# A nanobody against a nuclear transport factor 2 family protein

The target is a nuclear transport factor 2 family protein from Sphingomonadales.

Target sequence: MSEATEVLADLYGAFAAGDGERLGALLGNTHWVEASGGPYGGTYRGFGEVAANVFGPIGNDVGDFSAKPDSIAPVGDDAALALGFYRGTTANGPIEIRFAHLAHVADGAIVRFEQFTDTHQWQQATAS

Starting nanobody, numbered sequentially rather than by an antibody scheme: QVQLVETGGGLVQTGGSLRLSCKASGRSFVAGAMGWFRQAPGKERDFVAKIEWSDGSTTYADSVKGRFTISRDNASNMVYLLMNNLKPEDTAVYYCAAGGLFRNRLERESYVDYWGQGTQVTVSS

This is the structural model for those sequences.
Amino acid sequence: MSEATEVLADLYGAFAAGDGERLGALLGNTHWVEASGGPYGGTYRGFGEVAANVFGPIGNDVGDFSAKPDSIAPVGDDAALALGFYRGTTANGPIEIRFAHLAHVADGAIVRFEQFTDTHQWQQATAS
Amino acid sequence: QVQLVETGGGLVQTGGSLRLSCKASGRSFVAGAMGWFRQAPGKERDFVAKIEWSDGSTTYADSVKGRFTISRDNASNMVYLLMNNLKPEDTAVYYCAAGGLFRNRLERESYVDYWGQGTQVTVSS
Repeated sequence: MSEATEVLADLYGAFAAGDGERLGALLGNTHWVEASGGPYGGTYRGFGEVAANVFGPIGNDVGDFSAKPDSIAPVGDDAALALGFYRGTTANGPIEIRFAHLAHVADGAIVRFEQFTDTHQWQQATAS
Repeated sequence: QVQLVETGGGLVQTGGSLRLSCKASGRSFVAGAMGWFRQAPGKERDFVAKIEWSDGSTTYADSVKGRFTISRDNASNMVYLLMNNLKPEDTAVYYCAAGGLFRNRLERESYVDYWGQGTQVTVSS
């Protein structure tokens, strides 16, 4: 595996383990793009903003949340693409929402992360 | 291994105040939530309050709103519950609770990852 695929795989390992310190190391200088049509849409810089605007809100909206890739492939020399599903249970029922994550890696960290997902399904799942 | 240790329980008169503390050890919590549950004799364990690690947002059970205040000290991994205007119906064992990453919905005990051993609070009339 390339360095980029290993670093992106480590992100999902940190998610599964609930390892906030490892996430802080991976995302300390990241430029994180959540799909603008979704409920958490925006651009966030660094772990603190991502945790406050993405991870926390998801953790409140979705019980038993997971983001699990079924494949990770290199993209050029310094990026990787993961394809997978978001899963969990919301007030509006269970979710199984497809994602693609494009991550650019430098010095063992994710310097850019971009989410592509079905924002319609996300809006329906999180509607009050 | 994560451990939660409660202190500050005791006997207090109706209308009195008490402050509970919970020390988390074993790892740093940089995301998720911490909070408190309580269990009165013969009752199920009920949610009291939570605080989000990432932004400090708080949530309270209706029965304690305006009387109880949850707060945190991230540097020491401490969470506090200040209980004012205590009533006999607040008598219970109070448990510290924590949820890791994405486990922020502590209002339901099934979403709690870690429990303390509990501390008794008794409110006399």

All structures and binding outcomes here are computed predictions, not measurements.

Round 1. The nanobody's Ser28, which hydrogen-bonds to target Glu21, is mutated to Ala, and its Tyr111, which rests on target Gly63, to Thr. Predicted affinity is lower, so the starting design remains the parent sequence. The variant has no reliable pose from which to read contacts. Loss of the serine hydroxyl or of the broad tyrosine ring could be responsible.

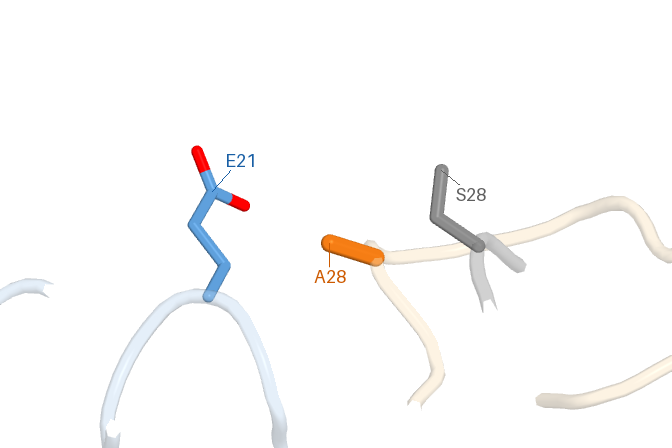
Ser28 to Ala beside target Glu21, with the old side chain in gray, the new one in orange and the target in blue. Dashes in these pictures mark polar contacts in a single prediction; a bond that most other predictions lack is treated as absent in the text.

Round 2. Ser28 to Thr is paired with Leu101 to Ile. Ser28 meets target Glu21, while Leu101, in CDR3, lies against target Phe15, Gly18, Leu23 and Phe55. The variant scores below the parent sequence, and its placement is uncertain. Both mutations preserve chemical character but add a branch next to the backbone, which may fit poorly at either site.

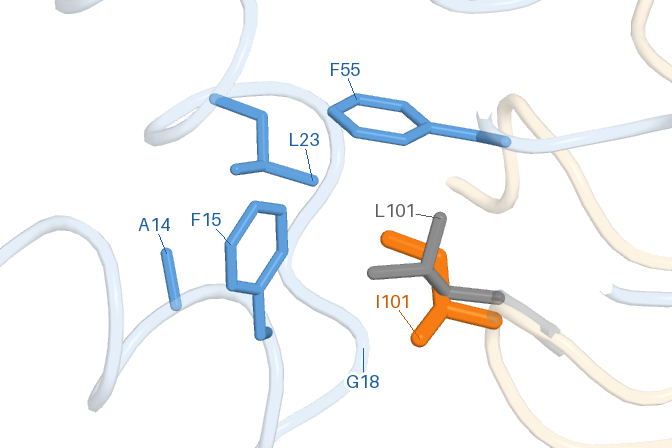
Leu101 to Ile among target Ala14, Phe15, Gly18, Leu23 and Phe55.

Round 3. Ser28 to Tyr changes the partner of target Glu21, and Asn104 to Ser shortens a CDR3 residue lying on target Gly59 and Asn60. The calculation disfavors the pair and leaves its contacts unresolved. Tyrosine may be too bulky for its site, or serine too short to cover the target helix.

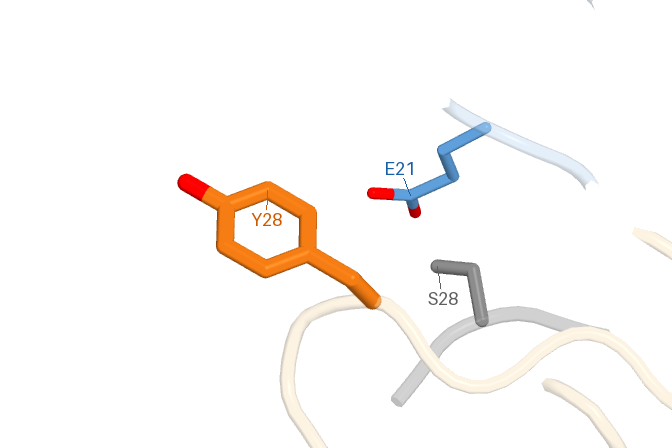
Ser28 to Tyr near target Glu21, overlaid on the parent's pose.

Round 4. The mutations are Val30 to Tyr, where CDR1 touches target Gly20 and Phe47, and Asn104 to Tyr, over target Gly59 and Asn60. The result is a poorer predicted binder with no settled orientation. Glycines let a partner approach closely, so a large ring at either position might hold the surfaces apart.

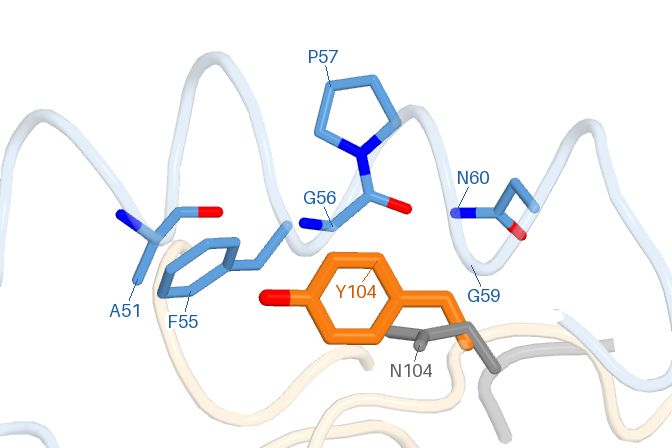
Asn104 to Tyr on the parent's pose, with target residues including Gly56, Gly59 and Asn60.

Round 5. Val30 to Asp places a charge beside target Gly20 and Phe47, and Tyr111 to Met replaces the ring on target Gly63. Predicted affinity is lower, and the new contacts cannot be assigned. A carboxylate is costly to desolvate next to phenylalanine, and flexible methionine may cover a glycine less well than a flat ring does.

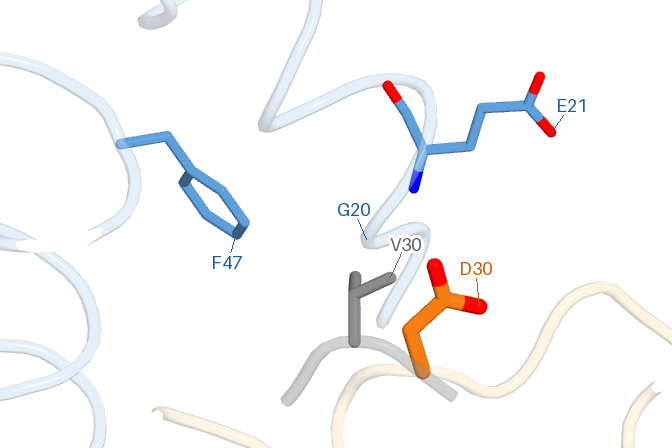
Val30 to Asp with target Gly20, Glu21 and Phe47.

Round 6. Ser28 to Arg, opposite target Glu21, comes with Arg105 to Tyr. Arg105 lies along target Asn60 and Gly63 and hydrogen-bonds to the backbone of target Thr89. This variant scores far below the parent sequence. No dependable structure supports a new salt bridge to Glu21, and tyrosine may be unable to reproduce the reach and hydrogen bonding of Arg105.

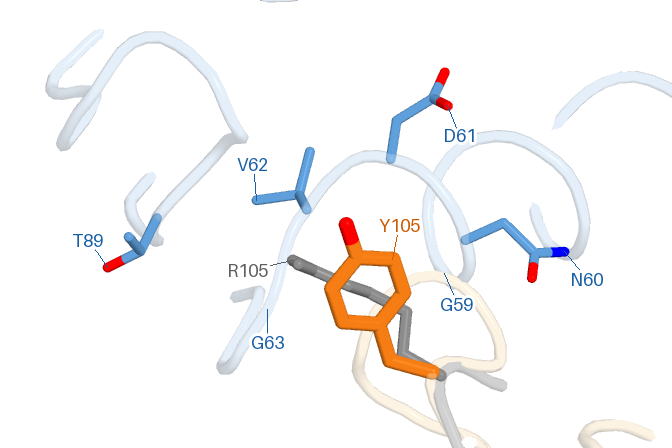
Arg105 to Tyr on the parent's pose, near target Asn60, Gly63 and Thr89.

Round 7. Leu101 to Phe and Phe102 to Asn alter neighbors that share target Phe15 and Phe55, with Phe102 also reaching target Ile58 and Phe65. The pair is disfavored by the calculation. Although the geometry is uncertain, a ring at 101 may crowd the leucine's site, and polar asparagine seems ill suited to so hydrophobic a patch.

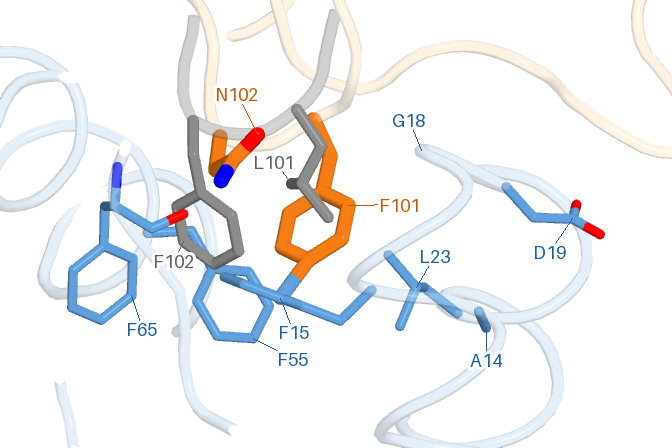
Leu101 to Phe and Phe102 to Asn amid target Phe15, Leu23, Phe55 and Phe65.

Round 8. Ser28 to Thr, beside target Glu21, now accompanies Arg105 to Trp, at the contact with target Asn60, Gly63 and Thr89. Predicted affinity is much lower, and no clear binding mode emerges. Both variants with an aromatic residue at 105 suffer large drops, which suggests a role for arginine's hydrogen bond, though both also change Ser28.

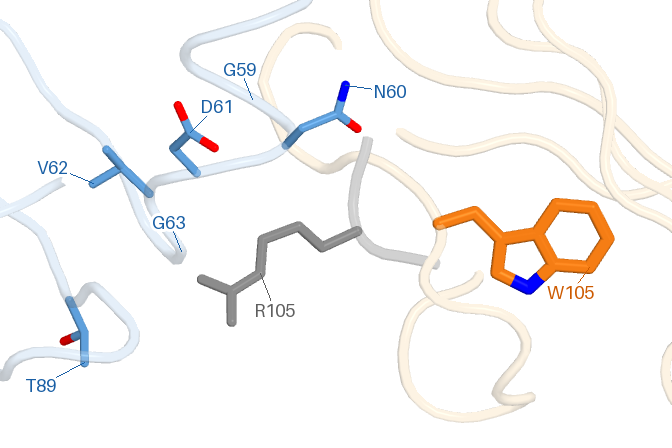
Arg105 to Trp beside target Gly59 through Gly63 and Thr89.

Round 9. Lys50 to Arg changes a hydrogen-bond donor to target Asn60, and Arg103 to Lys changes the salt-bridge partner of target Asp64. The variant is a poorer predicted binder and cannot be placed with confidence. Both charges are preserved, so side-chain length or hydrogen-bond geometry probably matters at one site or both.

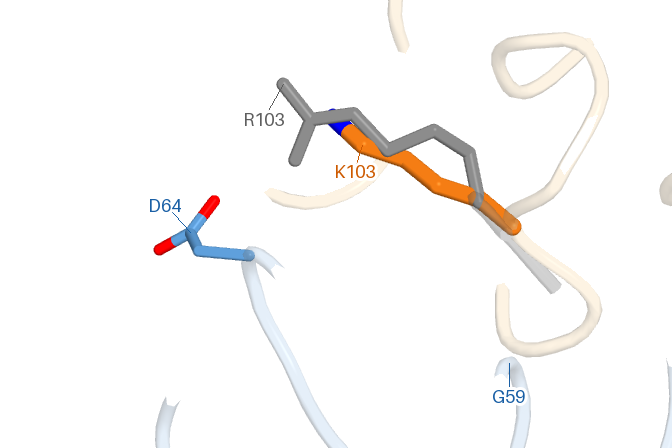
Arg103 to Lys with target Gly59 and Asp64, superposed on the parent's pose.

Round 10. Val30 to Thr adds a hydroxyl near target Gly20 and Phe47, while Phe102 to His swaps the ring facing target Phe15, Phe55, Ile58 and Phe65. The pair scores below the parent sequence, with its interface undefined. Each mutation roughly keeps the shape but adds polarity, a likely cost against nonpolar surface.

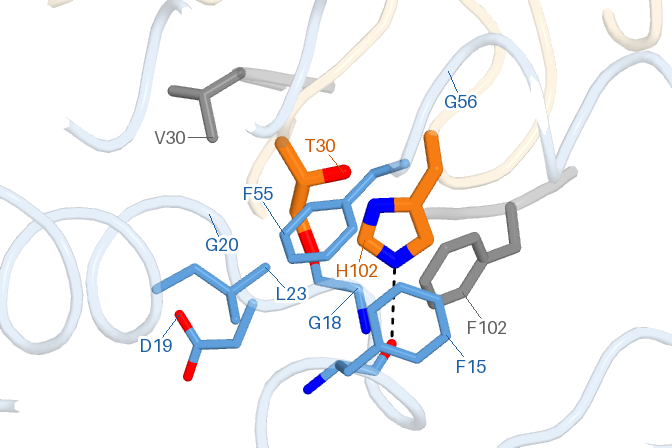
Phe102 to His and Val30 to Thr near target Phe15, Gly20, Leu23 and Phe55.

Round 11. The nanobody receives Asp55 to Ser in CDR2 and Arg108 to Asp in CDR3. Neither original residue touches the target consistently. Predicted affinity is much higher, and this variant becomes the parent sequence. Ser55 only grazes target Ala52, Asp108 finds no lasting partner, and the salt bridge from Arg103 to target Asp64 disappears. These contacts do not explain the gain. Removing a charge near the target helix or altering the conformation of CDR3 might contribute, but the two mutations are not tested separately.

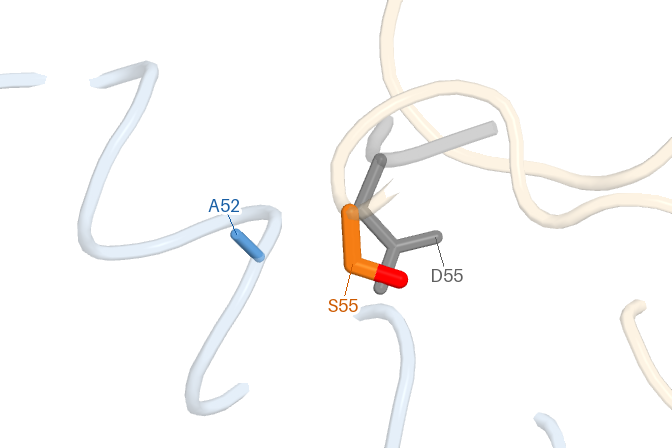
Asp55 to Ser beside target Ala52.

Round 12. Phe102 to Val and Tyr111 to Ser remove two rings, one from the hydrophobic patch around target Phe15 and Phe55 and one from target Gly63. The variant scores far below the new parent sequence. Its pose is unreliable, but the smaller side chains would probably leave surface uncovered at both sites.

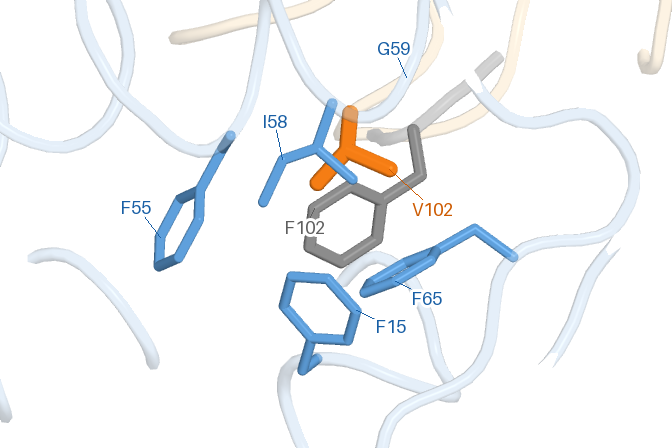
Phe102 to Val among target Phe15, Phe55, Ile58, Gly59 and Phe65.

Round 13. Ser54 to Lys is combined with Arg105 to Ser. In this parent, Ser54 sits against target Ala51 and Ala52, while Arg105 touches target Gly63 and hydrogen-bonds to the backbones of target Asn60 and Thr89. The calculation strongly disfavors the variant and yields no trustworthy contacts. Lysine may lack room beside the alanines, and serine at 105 is probably too short to reach those backbone groups.

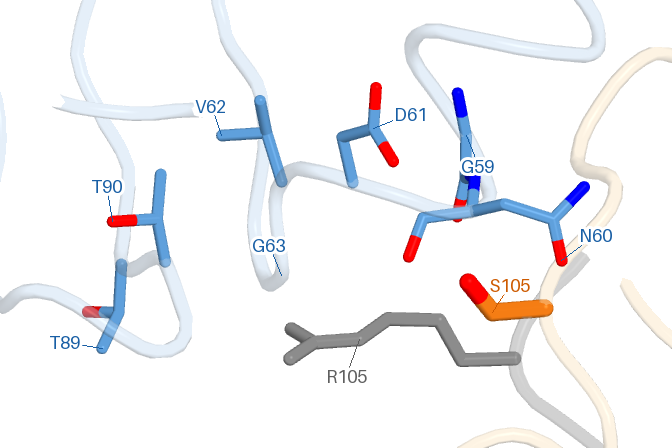
Arg105 to Ser laid onto the parent's pose, near target Asn60, Gly63 and Thr89.

Round 14. Asn104 to Met replaces an amide that now lies over target Gly56, Gly59 and Asn60, and Tyr111 to Asn replaces the ring on target Gly63. This is a much poorer predicted binder, of uncertain orientation. The glycine-rich surface may prefer a compact amide at 104, a broad ring at 111, or both.

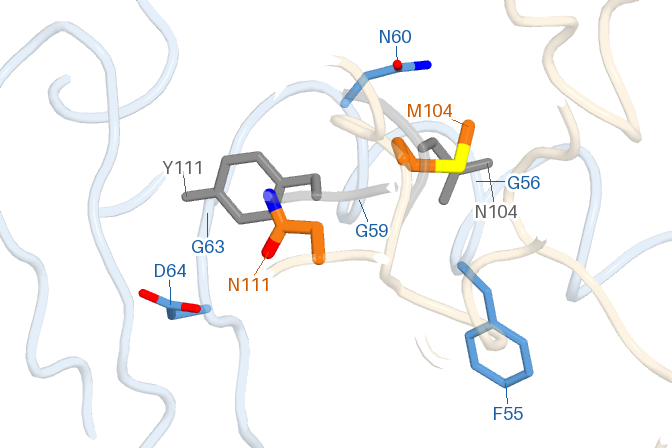
Asn104 to Met and Tyr111 to Asn with target Gly56, Gly59, Asn60 and Gly63.

Round 15. Val30 to Leu lengthens the side chain touching target Gly20 and Phe47, and Glu52 to Asp shortens one that hydrogen-bonds to target Asn60. The variant scores above the parent sequence and replaces it. Asp52 keeps the hydrogen bond, Leu30 has no persistent contact, and Arg105 loses its bond to the backbone of target Asn60. The shorter acid may hold Asn60 at a smaller cost in flexibility, but the contacts do not account for the gain, and neither mutation can be credited alone.

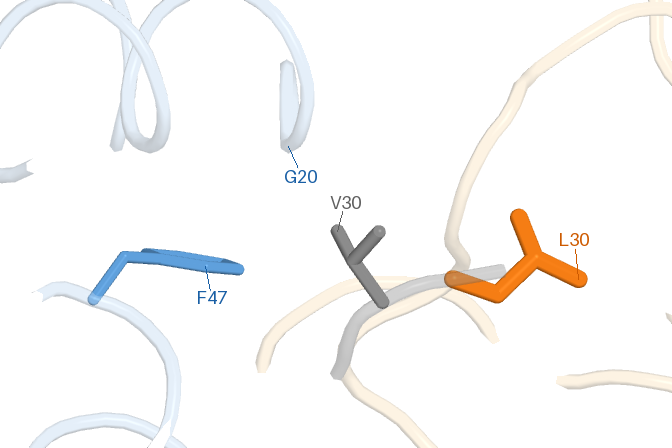
Val30 to Leu with target Gly20 and Phe47.

Round 16. Asp52 to Arg reverses the charge facing target Asn60, and Phe102 to His changes the ring against target Phe15, Phe55, Ile58 and Phe65. Predicted affinity is far lower, and the parent sequence is kept. With no well-defined complex, the reasons are tentative: arginine may crowd Asn60 or repel the nanobody's Lys50, and histidine again brings polarity to a hydrophobic site.

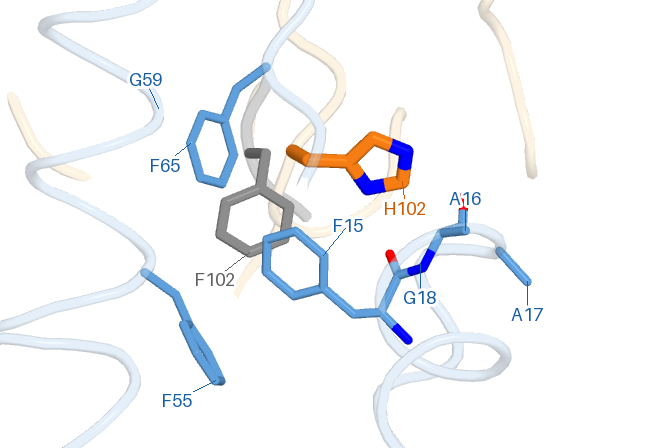
Phe102 to His near target Phe15, Phe55, Gly59 and Phe65.

The best design is that of round 15, a far better predicted binder than the starting nanobody, with a confidently modelled interface. It carries Val30 to Leu, Glu52 to Asp, Asp55 to Ser and Arg108 to Asp.

Final sequence: QVQLVETGGGLVQTGGSLRLSCKASGRSFLAGAMGWFRQAPGKERDFVAKIDWSSGSTTYADSVKGRFTISRDNASNMVYLLMNNLKPEDTAVYYCAAGGLFRNRLEDESYVDYWGQGTQVTVSS

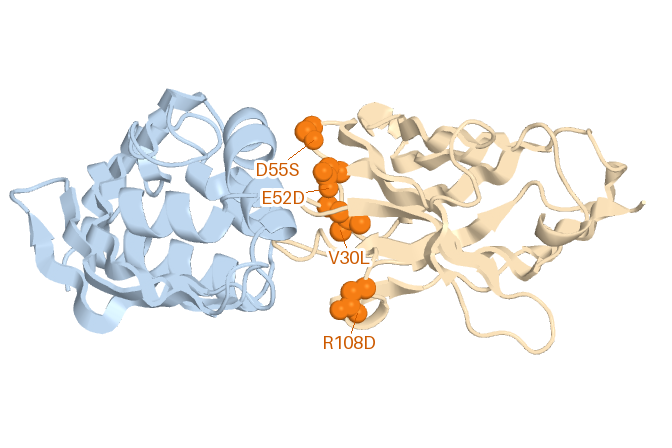
The final complex, with the target in pale blue, the nanobody in pale orange and the side chains that differ from the start as orange spheres.

Against this target, the predictions favor a hydrophobic center flanked by hydrogen bonds. The nanobody's Leu101 and Phe102 supply an aliphatic chain and a nonpolar ring to the patch formed by target Phe15, Leu23, Phe55, Ile58 and Phe65. Lys50 and a short acid at 52 hydrogen-bond to target Asn60. Compact Asn104 and aromatic Tyr111 cover target glycines, and the long side chain of Arg105 reaches the backbone of target Thr89. Small, neutral serines at 54 and 55 lie against target Ala52. In CDR1, Arg27 bonds to the backbone of target Gly18, and the backbone of Ser28 bonds to target Glu21.

Because the mutations come in pairs, preferences at single positions remain inferences. The calculation disfavors variants with a polar or smaller residue at 102, an aromatic or short one at 105, no ring at 111, or a long cation at 52 or 54, as well as every tested variant that replaces Ser28, Leu101 or Asn104. The favored designs leave the central CDR3 contact residues in place and change positions around them, even at the cost of the salt bridge to target Asp64.